# A nanobody interface with a GYD domain-containing protein

The target is a GYD domain-containing protein from a Verrucomicrobiota bacterium.

Target sequence: MPTFIMLTKIAPSFTRELLTVEELGREIGVRVRAHCPSVKWTAHYAILGPYDFMDIFEAKDQAEASEVALITSTVGGATTETWGGLPYEKFVEVAKDAAKP

Starting nanobody: QVQLVESGGGLVQAGGSLRLSCAASGSIDSRYLLGWYRQAPGKQRELVAVISSSGAASYADSVEGRSTISSDNAKNTVYLQLSSLKPEDTAVYYCNAVKMLGFPGFTNAEYWGQGTQVTVSS

Predicted starting complex, target first:
């Protein structure tokens, strides 16, 4: 399944206290489980840059990944930026093919 | 470690109701989502309903309006009330637990019960 990298910024109007983050996570979590059944989460980090969280997940397709992002932004009161990711091993396979005459 | 034990399955006539129970034990806490899945013969396991420790819930389209998931956090027990049962609801029903990683992710490690058979006769 394709890999996606989602960066999340919690809106300034929300407290970044653990209880608020965990409450929003529960609301998002039940929706993602029900509506995005193929999603497999592989990493979750709180980060120091302009974003608050970085998540790596696999999803069936771009539509399922988009639904994860929409649930997160709408329910969580957050902004998201989502990137397509190619595991390095897969990138090497593609690069080898592209080098063929 | 989390252990899940289902009960409440059985034979019921179409149009009837059942209440399934899942007792959770071990290192379960407020970061877990609890849910019910079902698997009919020859079909893939599918979500029925999922609930958080705060009572937030979501349902699969196939059972929307015909099921209610609820929890008793004091007893670490989750319930699935099924109503207006149809023969197509015949399946083994499994309790599931998955730990949230935080906002918004989950672990890939899931815990499953042994399942309880629900049979709906026409």
């Amino acid at each position: 399944m394709p890999t996606f990298i989602m960066l999340t910024k919690i809106a300034p109007s929300f407290t970044r206290e653990l209880l608020t983050v965990e409450e929003l996570g529960r609301e998002i979590g039940v929706r993602v489980r029900a509506h995005c059944p193929s999603v497999k989460w592989t990493a979750h980090y709180a980060i120091l840059g302009p974003y608050d969280f970085m998540d790596i997940f696999e999803a069936k397709d771009q539509a399922e990944a988009s639904e994860v992002a929409l649930i997160t932004s709408t329910v969580g009161g957050a902004t998201t930026e989502t990137w397509g990711g190619l595991p390095y091993e897969k990138f090497v396979e593609v690069a080898k093919d592209a080098a063929k005459p | 470690q989390v252990q899940l034990v289902e009960s409440g399955g059985g034979l019921v006539q179409a149009g009837g109701s059942l209440r399934l129970s899942c007792a959770a034990s071990g290192s379960i806490d407020s970061r877990y989502l609890l849910g019910w899945y079902r698997q009919a013969p020859g079909k893939q396991r599918e979500l029925v309903a999922v609930i958080s420790s705060s009572g937030a819930a979501s349902y699969a389209d196939s059972v929307e309006g015909r099921s209610t998931i609820s929890s008793d956090n004091a007893k670490n027990t989750v319930y699935l009330q099924l109503s207006s049962l149809k023969p197509e609801d015949t399946a083994v029903y499994y309790c599931n637990a998955v730990k949230m990683l935080g906002f918004p992710g989950f672990t890939n490690a899931e815990y499953w019960g042994q399942g309880t058979q629900v049979t709906v006769s026409s």

The site comprises a helical face of the target, carrying Arg26, Val30 and Arg33, and neighbouring strands bearing Trp41, His44 and Phe53. The nanobody binder meets the helix with its framework and its CDR1 and CDR2 loops, while CDR3 spans both helix and strands. Numbering is sequential along each chain and follows no antibody scheme.

All structures and effects described here come from computational prediction rather than measurement. Each candidate carries substitutions in the binder and is compared with the baseline, the best design up to that point.

## CDR3 and its neighbours

The first candidate changes leucine 33 to alanine, leucine 101 to isoleucine, glycine 102 to asparagine and asparagine 108 to tyrosine. The predicted effect on binding is strongly detrimental. Ala33 gives up packing against the target's Gly29 and Val30, Ile101 leaves target His44, and Tyr108 loses the hydrogen bond to the backbone of target Trp41. Any of these losses could contribute.

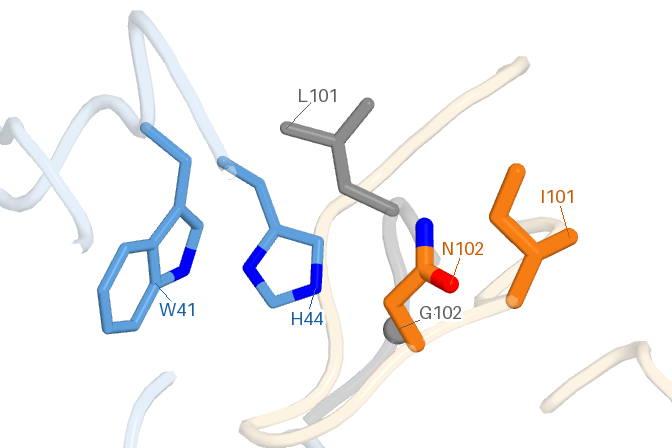
Glycine 102 to asparagine and leucine 101 to isoleucine near target Trp41 and His44, with old side chains gray, new ones orange and target residues blue. Dashes in these pictures mark polar contacts in a single prediction; the text goes by what most predictions agree on, which may be fewer bonds.

Changing glycine 102 to tyrosine alone gives weaker predicted binding than the baseline. The ring reaches target Glu22, whereas glycine has no stable partner. The added contact does not explain the decline; the loop may need glycine's flexibility here.

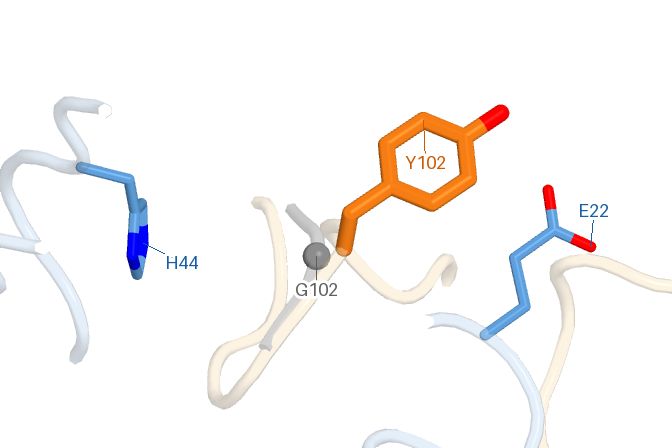
Glycine 102 to tyrosine, with target Glu22 and His44.

With isoleucine 51 to valine, alanine 56 to valine, asparagine 96 to phenylalanine and glycine 102 to alanine, the baseline holds a large predicted advantage. Val56 and Ala102 add packing against target Val30 and His44, respectively. Phe96, however, can only lie against target Arg33, to which asparagine forms a hydrogen bond, and binder Val98 and Phe106 lose contact with that arginine. This disturbance is one plausible cause.

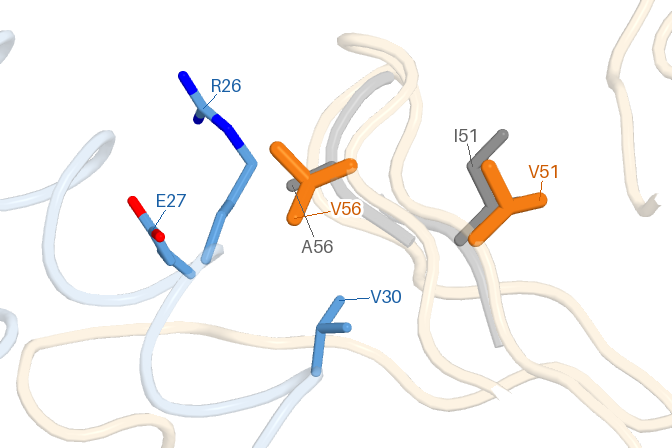
Alanine 56 to valine and isoleucine 51 to valine, with target Arg26, Glu27 and Val30.

The modelled effect of glycine 105 to leucine is strongly detrimental. Glycine only grazes target Trp41, while leucine rests against Trp41, Ala43 and His44 of the target. Binder Leu101 meanwhile loses its contact with target His44, suggesting that the extra bulk forces an unfavorable adjustment of the loop.

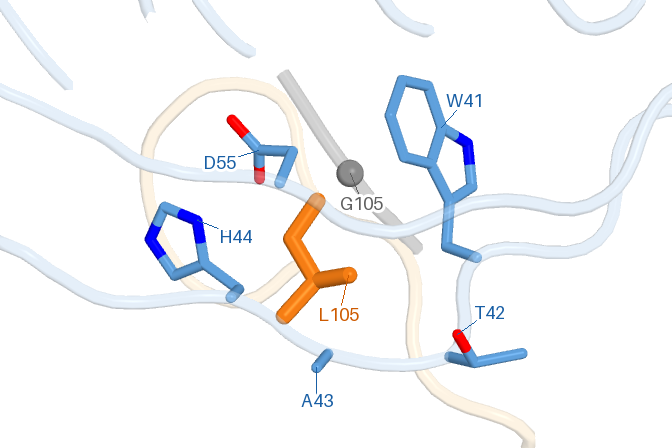
Glycine 105 to leucine, with target Trp41, Ala43 and His44.

Together, leucine 34 to arginine, phenylalanine 106 to tyrosine, alanine 109 to asparagine and glutamate 110 to aspartate give stronger predicted binding. Tyr106 exchanges contact with target Gly29 for Trp41, the shorter Asp110 keeps the salt bridge to target Arg33, and binder Asn108 gains packing against target Lys40. Arg34 and Asn109 have no persistent target partner. The gain cannot be assigned to one substitution, and all four enter the baseline.

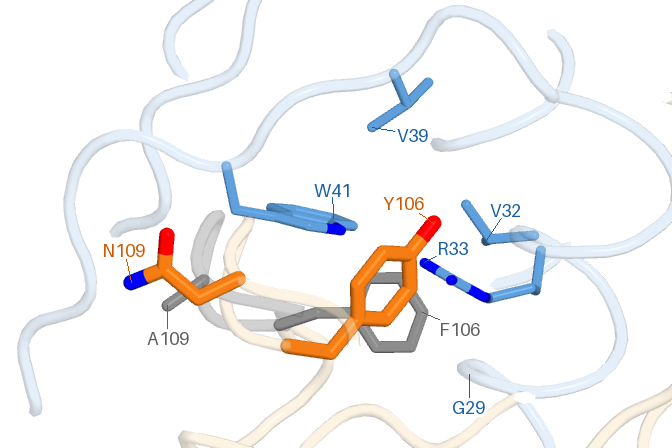
Phenylalanine 106 to tyrosine and alanine 109 to asparagine, with target Val32, Arg33 and Trp41.

Leucine 33 to isoleucine, serine 52 to threonine, leucine 101 to phenylalanine and phenylalanine 103 to aspartate leave a large computed advantage with the baseline. The candidate cannot be placed reliably on the target, so its contacts are unknown. In the baseline, Phe103 sits among the target's Val21, Leu24, Ile28 and Phe53, where burying a short, charged aspartate would probably be costly.

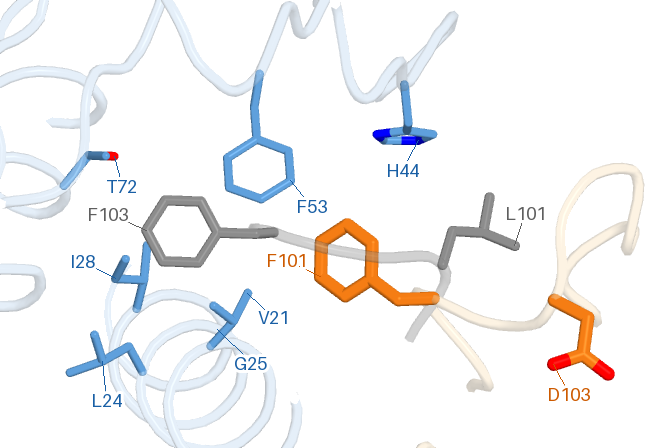
Phenylalanine 103 to aspartate and leucine 101 to phenylalanine, superimposed on the baseline pose near target Val21, Ile28, His44 and Phe53.

The predicted effect of aspartate 110 to lysine is severely detrimental. The salt bridge to target Arg33 disappears, and lysine finds no lasting replacement contact. Because the charge reversal is made alone, it is good evidence that an acid suits this position opposite the arginine.

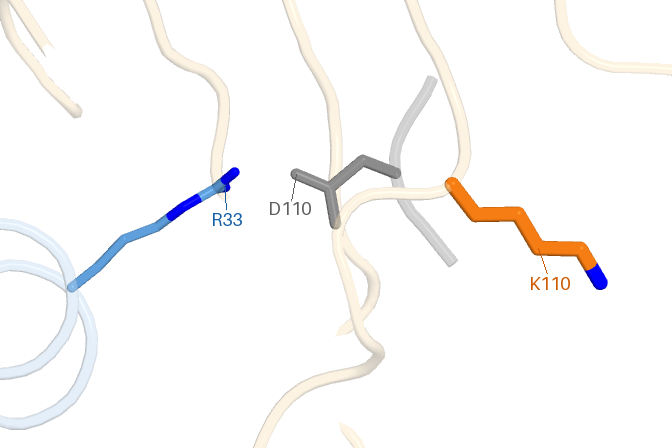
Aspartate 110 to lysine, with target Arg33.

## The helical face and adjoining strands

Serine 30 to proline is about equivalent to the baseline in predicted binding and is not retained. Both residues merely brush target Arg26, consistent with a peripheral position. The hydrogen bond from binder Ser58 to target His35 is lost without evident cost.

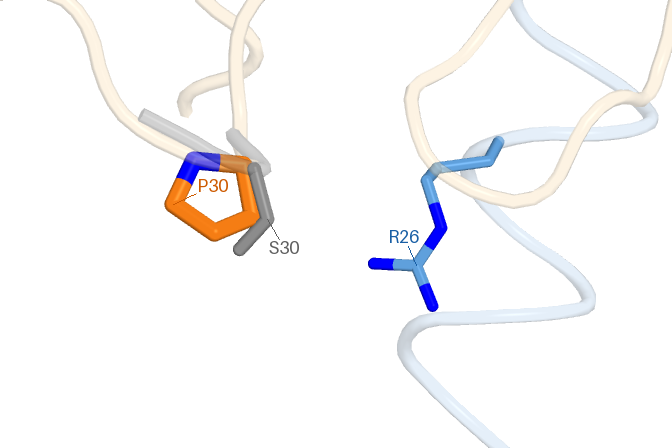
Serine 30 to proline, with target Arg26.

For serine 53 to asparagine, serine 58 to histidine, valine 98 to arginine and glycine 105 to tyrosine, the predicted advantage lies heavily with the baseline. No trustworthy arrangement of the complex emerges, so explanations are tentative. Arg98 introduces positive charge where valine touches target Arg33, and Tyr105 adds bulk where leucine is already unfavorable.

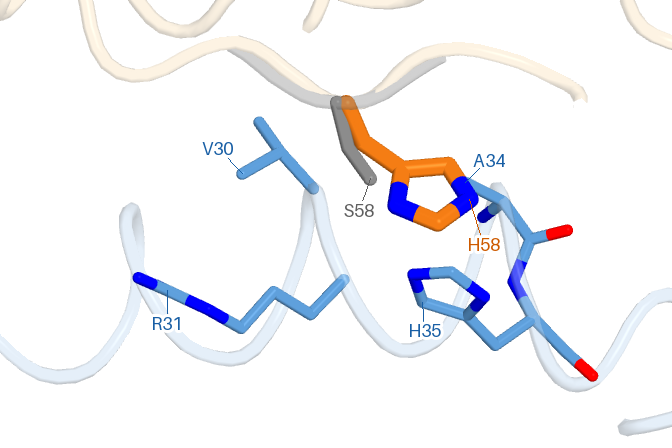
Serine 58 to histidine, superimposed on the baseline pose near target Val30, Arg31, Ala34 and His35.

The computed effect of proline 104 to valine is favorable, and the substitution is carried forward. Valine touches the same target residues as proline: Ile28, Trp41 and Asp55. Other contacts shift in both directions, with binder Leu33 gaining target Arg26 and Val30, and binder Val50 losing target Arg33. The branched side chain may fit better, or removing the proline ring may relax the loop.

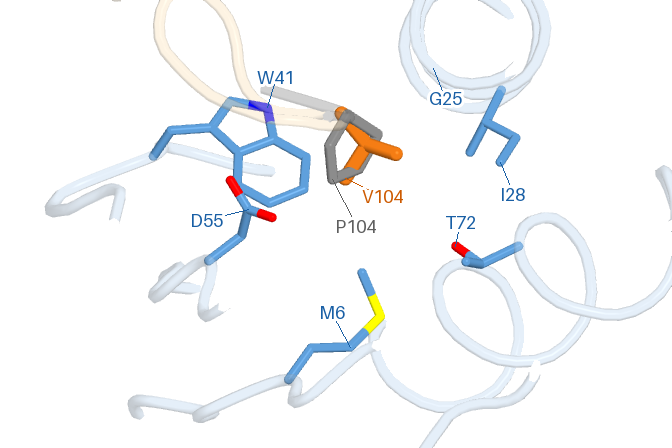
Proline 104 to valine, with target Ile28, Trp41 and Asp55.

A candidate combining arginine 34 to methionine, alanine 57 to threonine, tyrosine 106 to tryptophan and asparagine 109 to tyrosine is predicted to bind more weakly than the baseline. Trp106 keeps tyrosine's partners and adds target Val32, while the other three positions make little or no contact. Binder Leu33 loses target Arg26 and Val30, but the responsible substitution is unclear.

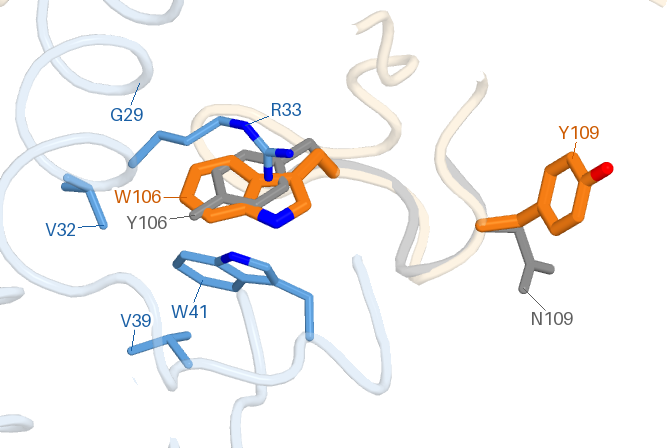
Tyrosine 106 to tryptophan and asparagine 109 to tyrosine, with target Gly29, Val32, Arg33 and Trp41.

Serine 58 to alanine roughly ties with the baseline in predicted binding, and serine stays. Either side chain lies against target Val30, which suggests that the hydroxyl contributes little in this setting.

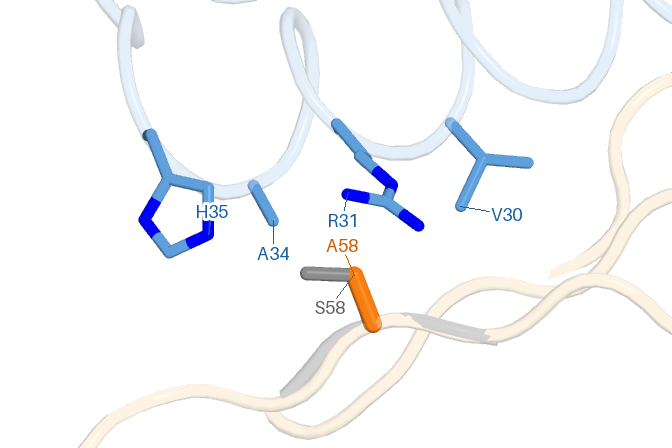
Serine 58 to alanine, with target Val30, Ala34 and His35.

The predicted effect of isoleucine 51 to serine, serine 52 to glycine, serine 53 to aspartate and asparagine 108 to valine is detrimental. Asp53 turns a hydrogen bond with target Arg26 into a salt bridge, but Gly52 scarcely reaches that arginine. Val108 loses both target Lys40 and the bond to the target's Trp41 backbone. These losses may outweigh the new charge pair.

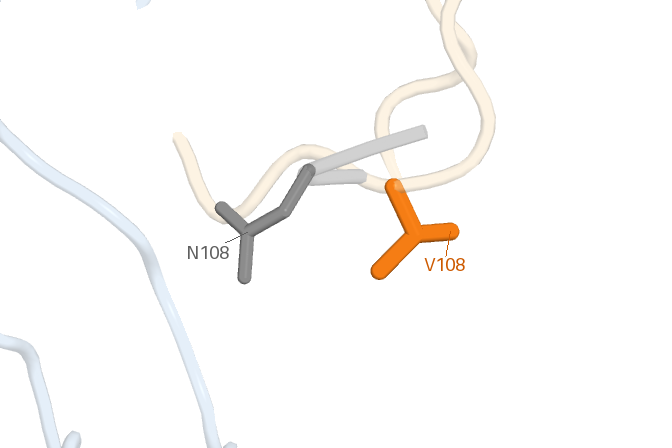
Asparagine 108 to valine, with the earlier binder superimposed on the new pose and no target residue near enough to draw.

## Loop contacts around target Arg26 and Val30

Leucine 33 to asparagine, alanine 57 to serine, leucine 101 to isoleucine and asparagine 108 to tyrosine give much weaker modelled binding. Asn33 bonds to the backbone of target Arg26 but no longer covers target Gly29. Tyr108 again forfeits asparagine's contacts, and binder Asn96 loses its bond to target Arg33. The new polar contact apparently cannot compensate.

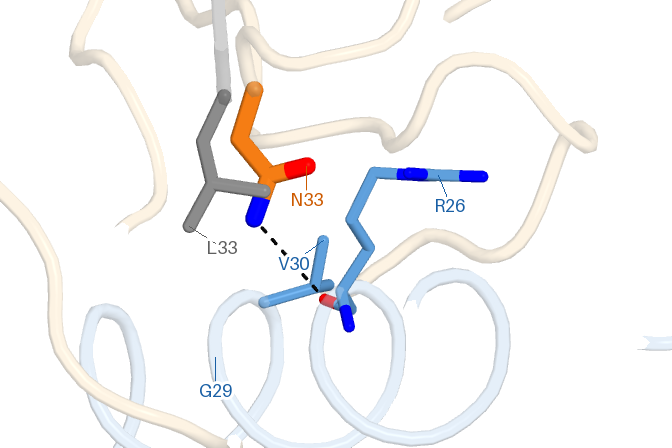
Leucine 33 to asparagine, with target Arg26, Gly29 and Val30.

Against serine 30 to tryptophan, alanine 56 to lysine, serine 58 to leucine and tyrosine 106 to methionine, the baseline has a wide predicted advantage. Lys56 loses alanine's contact with target Glu27 despite their opposite charges. Met106 stays on the helix but no longer reaches target Trp41, and binder Leu33 leaves target Gly29. An aromatic ring at 106 may span helix and strand better.

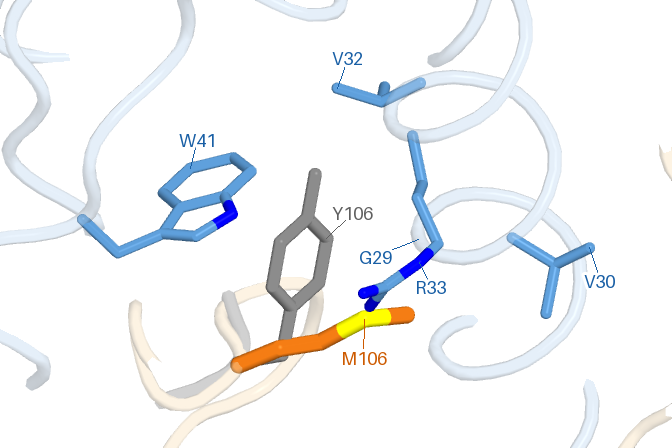
Tyrosine 106 to methionine, with target Gly29, Val30, Arg33 and Trp41.

The computed effect of valine 50 to asparagine, serine 52 to asparagine, serine 58 to valine and glycine 102 to asparagine is strongly detrimental. Asn50 and Asn52 add hydrogen bonds to the target backbone at Val30 and Arg26, while binder Leu33 loses target Arg26 and Gly29. Burying amides may cost more than those bonds return, and replacing Gly102 may again strain the loop.

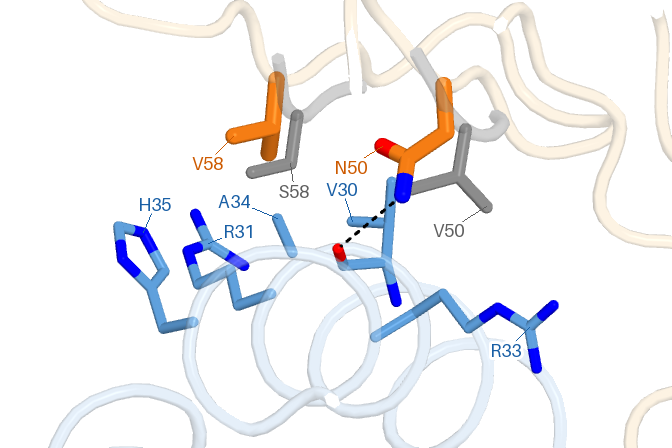
Serine 58 to valine and valine 50 to asparagine, with target Val30, Arg31 and Ala34.

Serine 53 to aspartate, alanine 57 to serine, phenylalanine 103 to arginine and threonine 107 to aspartate give stronger predicted binding, and all four are retained. Asp53 packs against target Arg26 and forms a salt bridge with it, this time with binder Ser52 and Asn108 intact. Ser57 and Asp107 make little or no contact. Of phenylalanine's partners, Arg103 keeps only target Val21 and Phe53; unlike aspartate, it may pack through its long stem while leaving its charge exposed. The salt bridge is a plausible contributor, although its effect is not isolated.

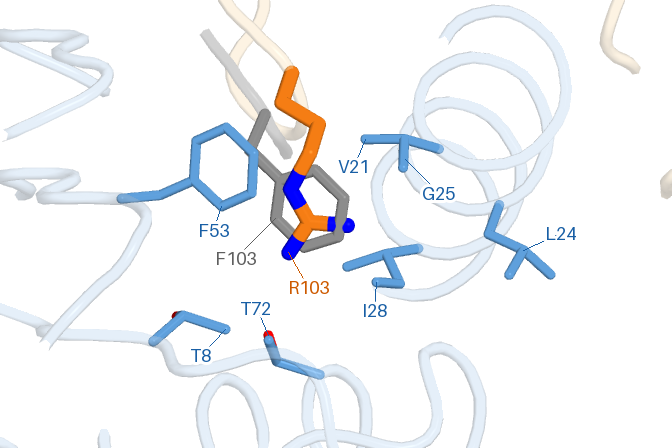
Phenylalanine 103 to arginine, with target Val21, Leu24, Ile28 and Phe53.

With leucine 33 to phenylalanine, serine 58 to lysine, leucine 101 to methionine and asparagine 108 to alanine, the predicted advantage goes to the baseline by a large margin. Phe33 and Lys58 broaden the packing on the helix, but Lys58 loses the hydrogen bond to target His35, and Ala108 releases target Lys40 and Trp41. Broader packing seems insufficient to replace these interactions.

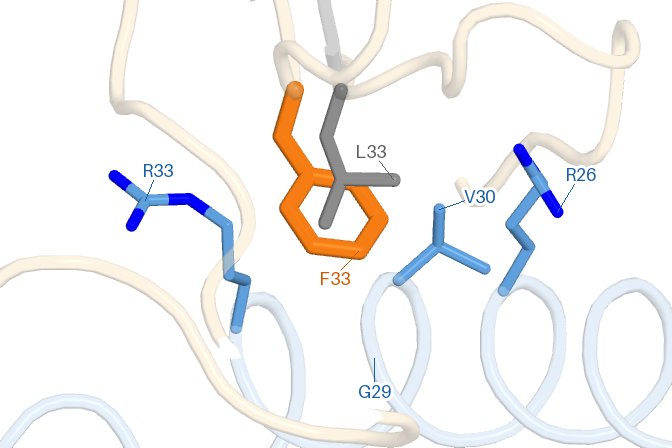
Leucine 33 to phenylalanine, with target Arg26, Gly29, Val30 and Arg33.

## The interface as a whole

The best design carries Arg34, Asp53, Ser57, Arg103, Val104, Tyr106, Asp107, Asn109 and Asp110. Its interface is confidently modelled, and its predicted binding is far better than that of the starting nanobody.

Final sequence: QVQLVESGGGLVQAGGSLRLSCAASGSIDSRYLRGWYRQAPGKQRELVAVISDSGASSYADSVEGRSTISSDNAKNTVYLQLSSLKPEDTAVYYCNAVKMLGRVGYDNNDYWGQGTQVTVSS

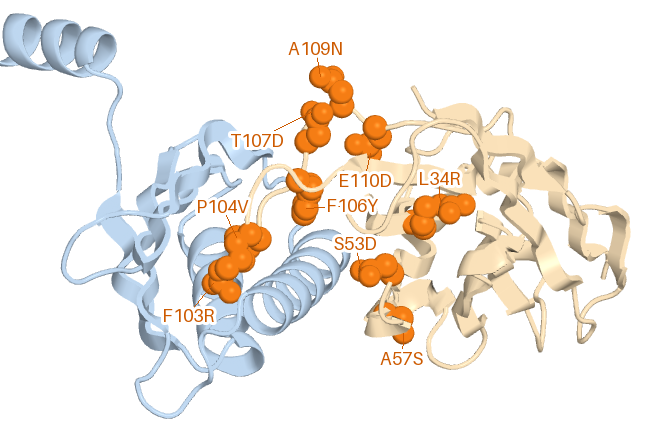
The final complex, with the target pale blue, the binder pale orange and side chains that differ from the start as orange spheres.

The predictions favor a binder that meets the target's Arg33 and Arg26 with acids. The clearest case is Asp110, paired with target Arg33 and supported by hydrogen bonds from binder Tyr37 and Asn96. Asp53 pairs with target Arg26, on less direct evidence. Between them, the binder's aliphatic Leu33 and Val50 cover the target's Gly29 and Val30 patch.

In CDR3, the predictions favor valine at 104 against target Ile28 and Trp41, tyrosine at 106 between helix and strand, and leucine at 101 beside target His44. Asparagine appears best at 108, where it bonds to the target backbone: every candidate replacing it fares worse, though always with other substitutions present. Position 103 accommodates phenylalanine or arginine against target Val21 and Phe53.

The changes most clearly disfavored are lysine at 110 and bulky replacements for Gly102 or Gly105. Aspartate at 103 and large side chains at 58 are also suspect, although neither is tested alone. Additional contacts are by themselves a poor guide to predicted binding at this site, especially when they come at the expense of the loop glycines or the bonds to target Arg33 and Trp41.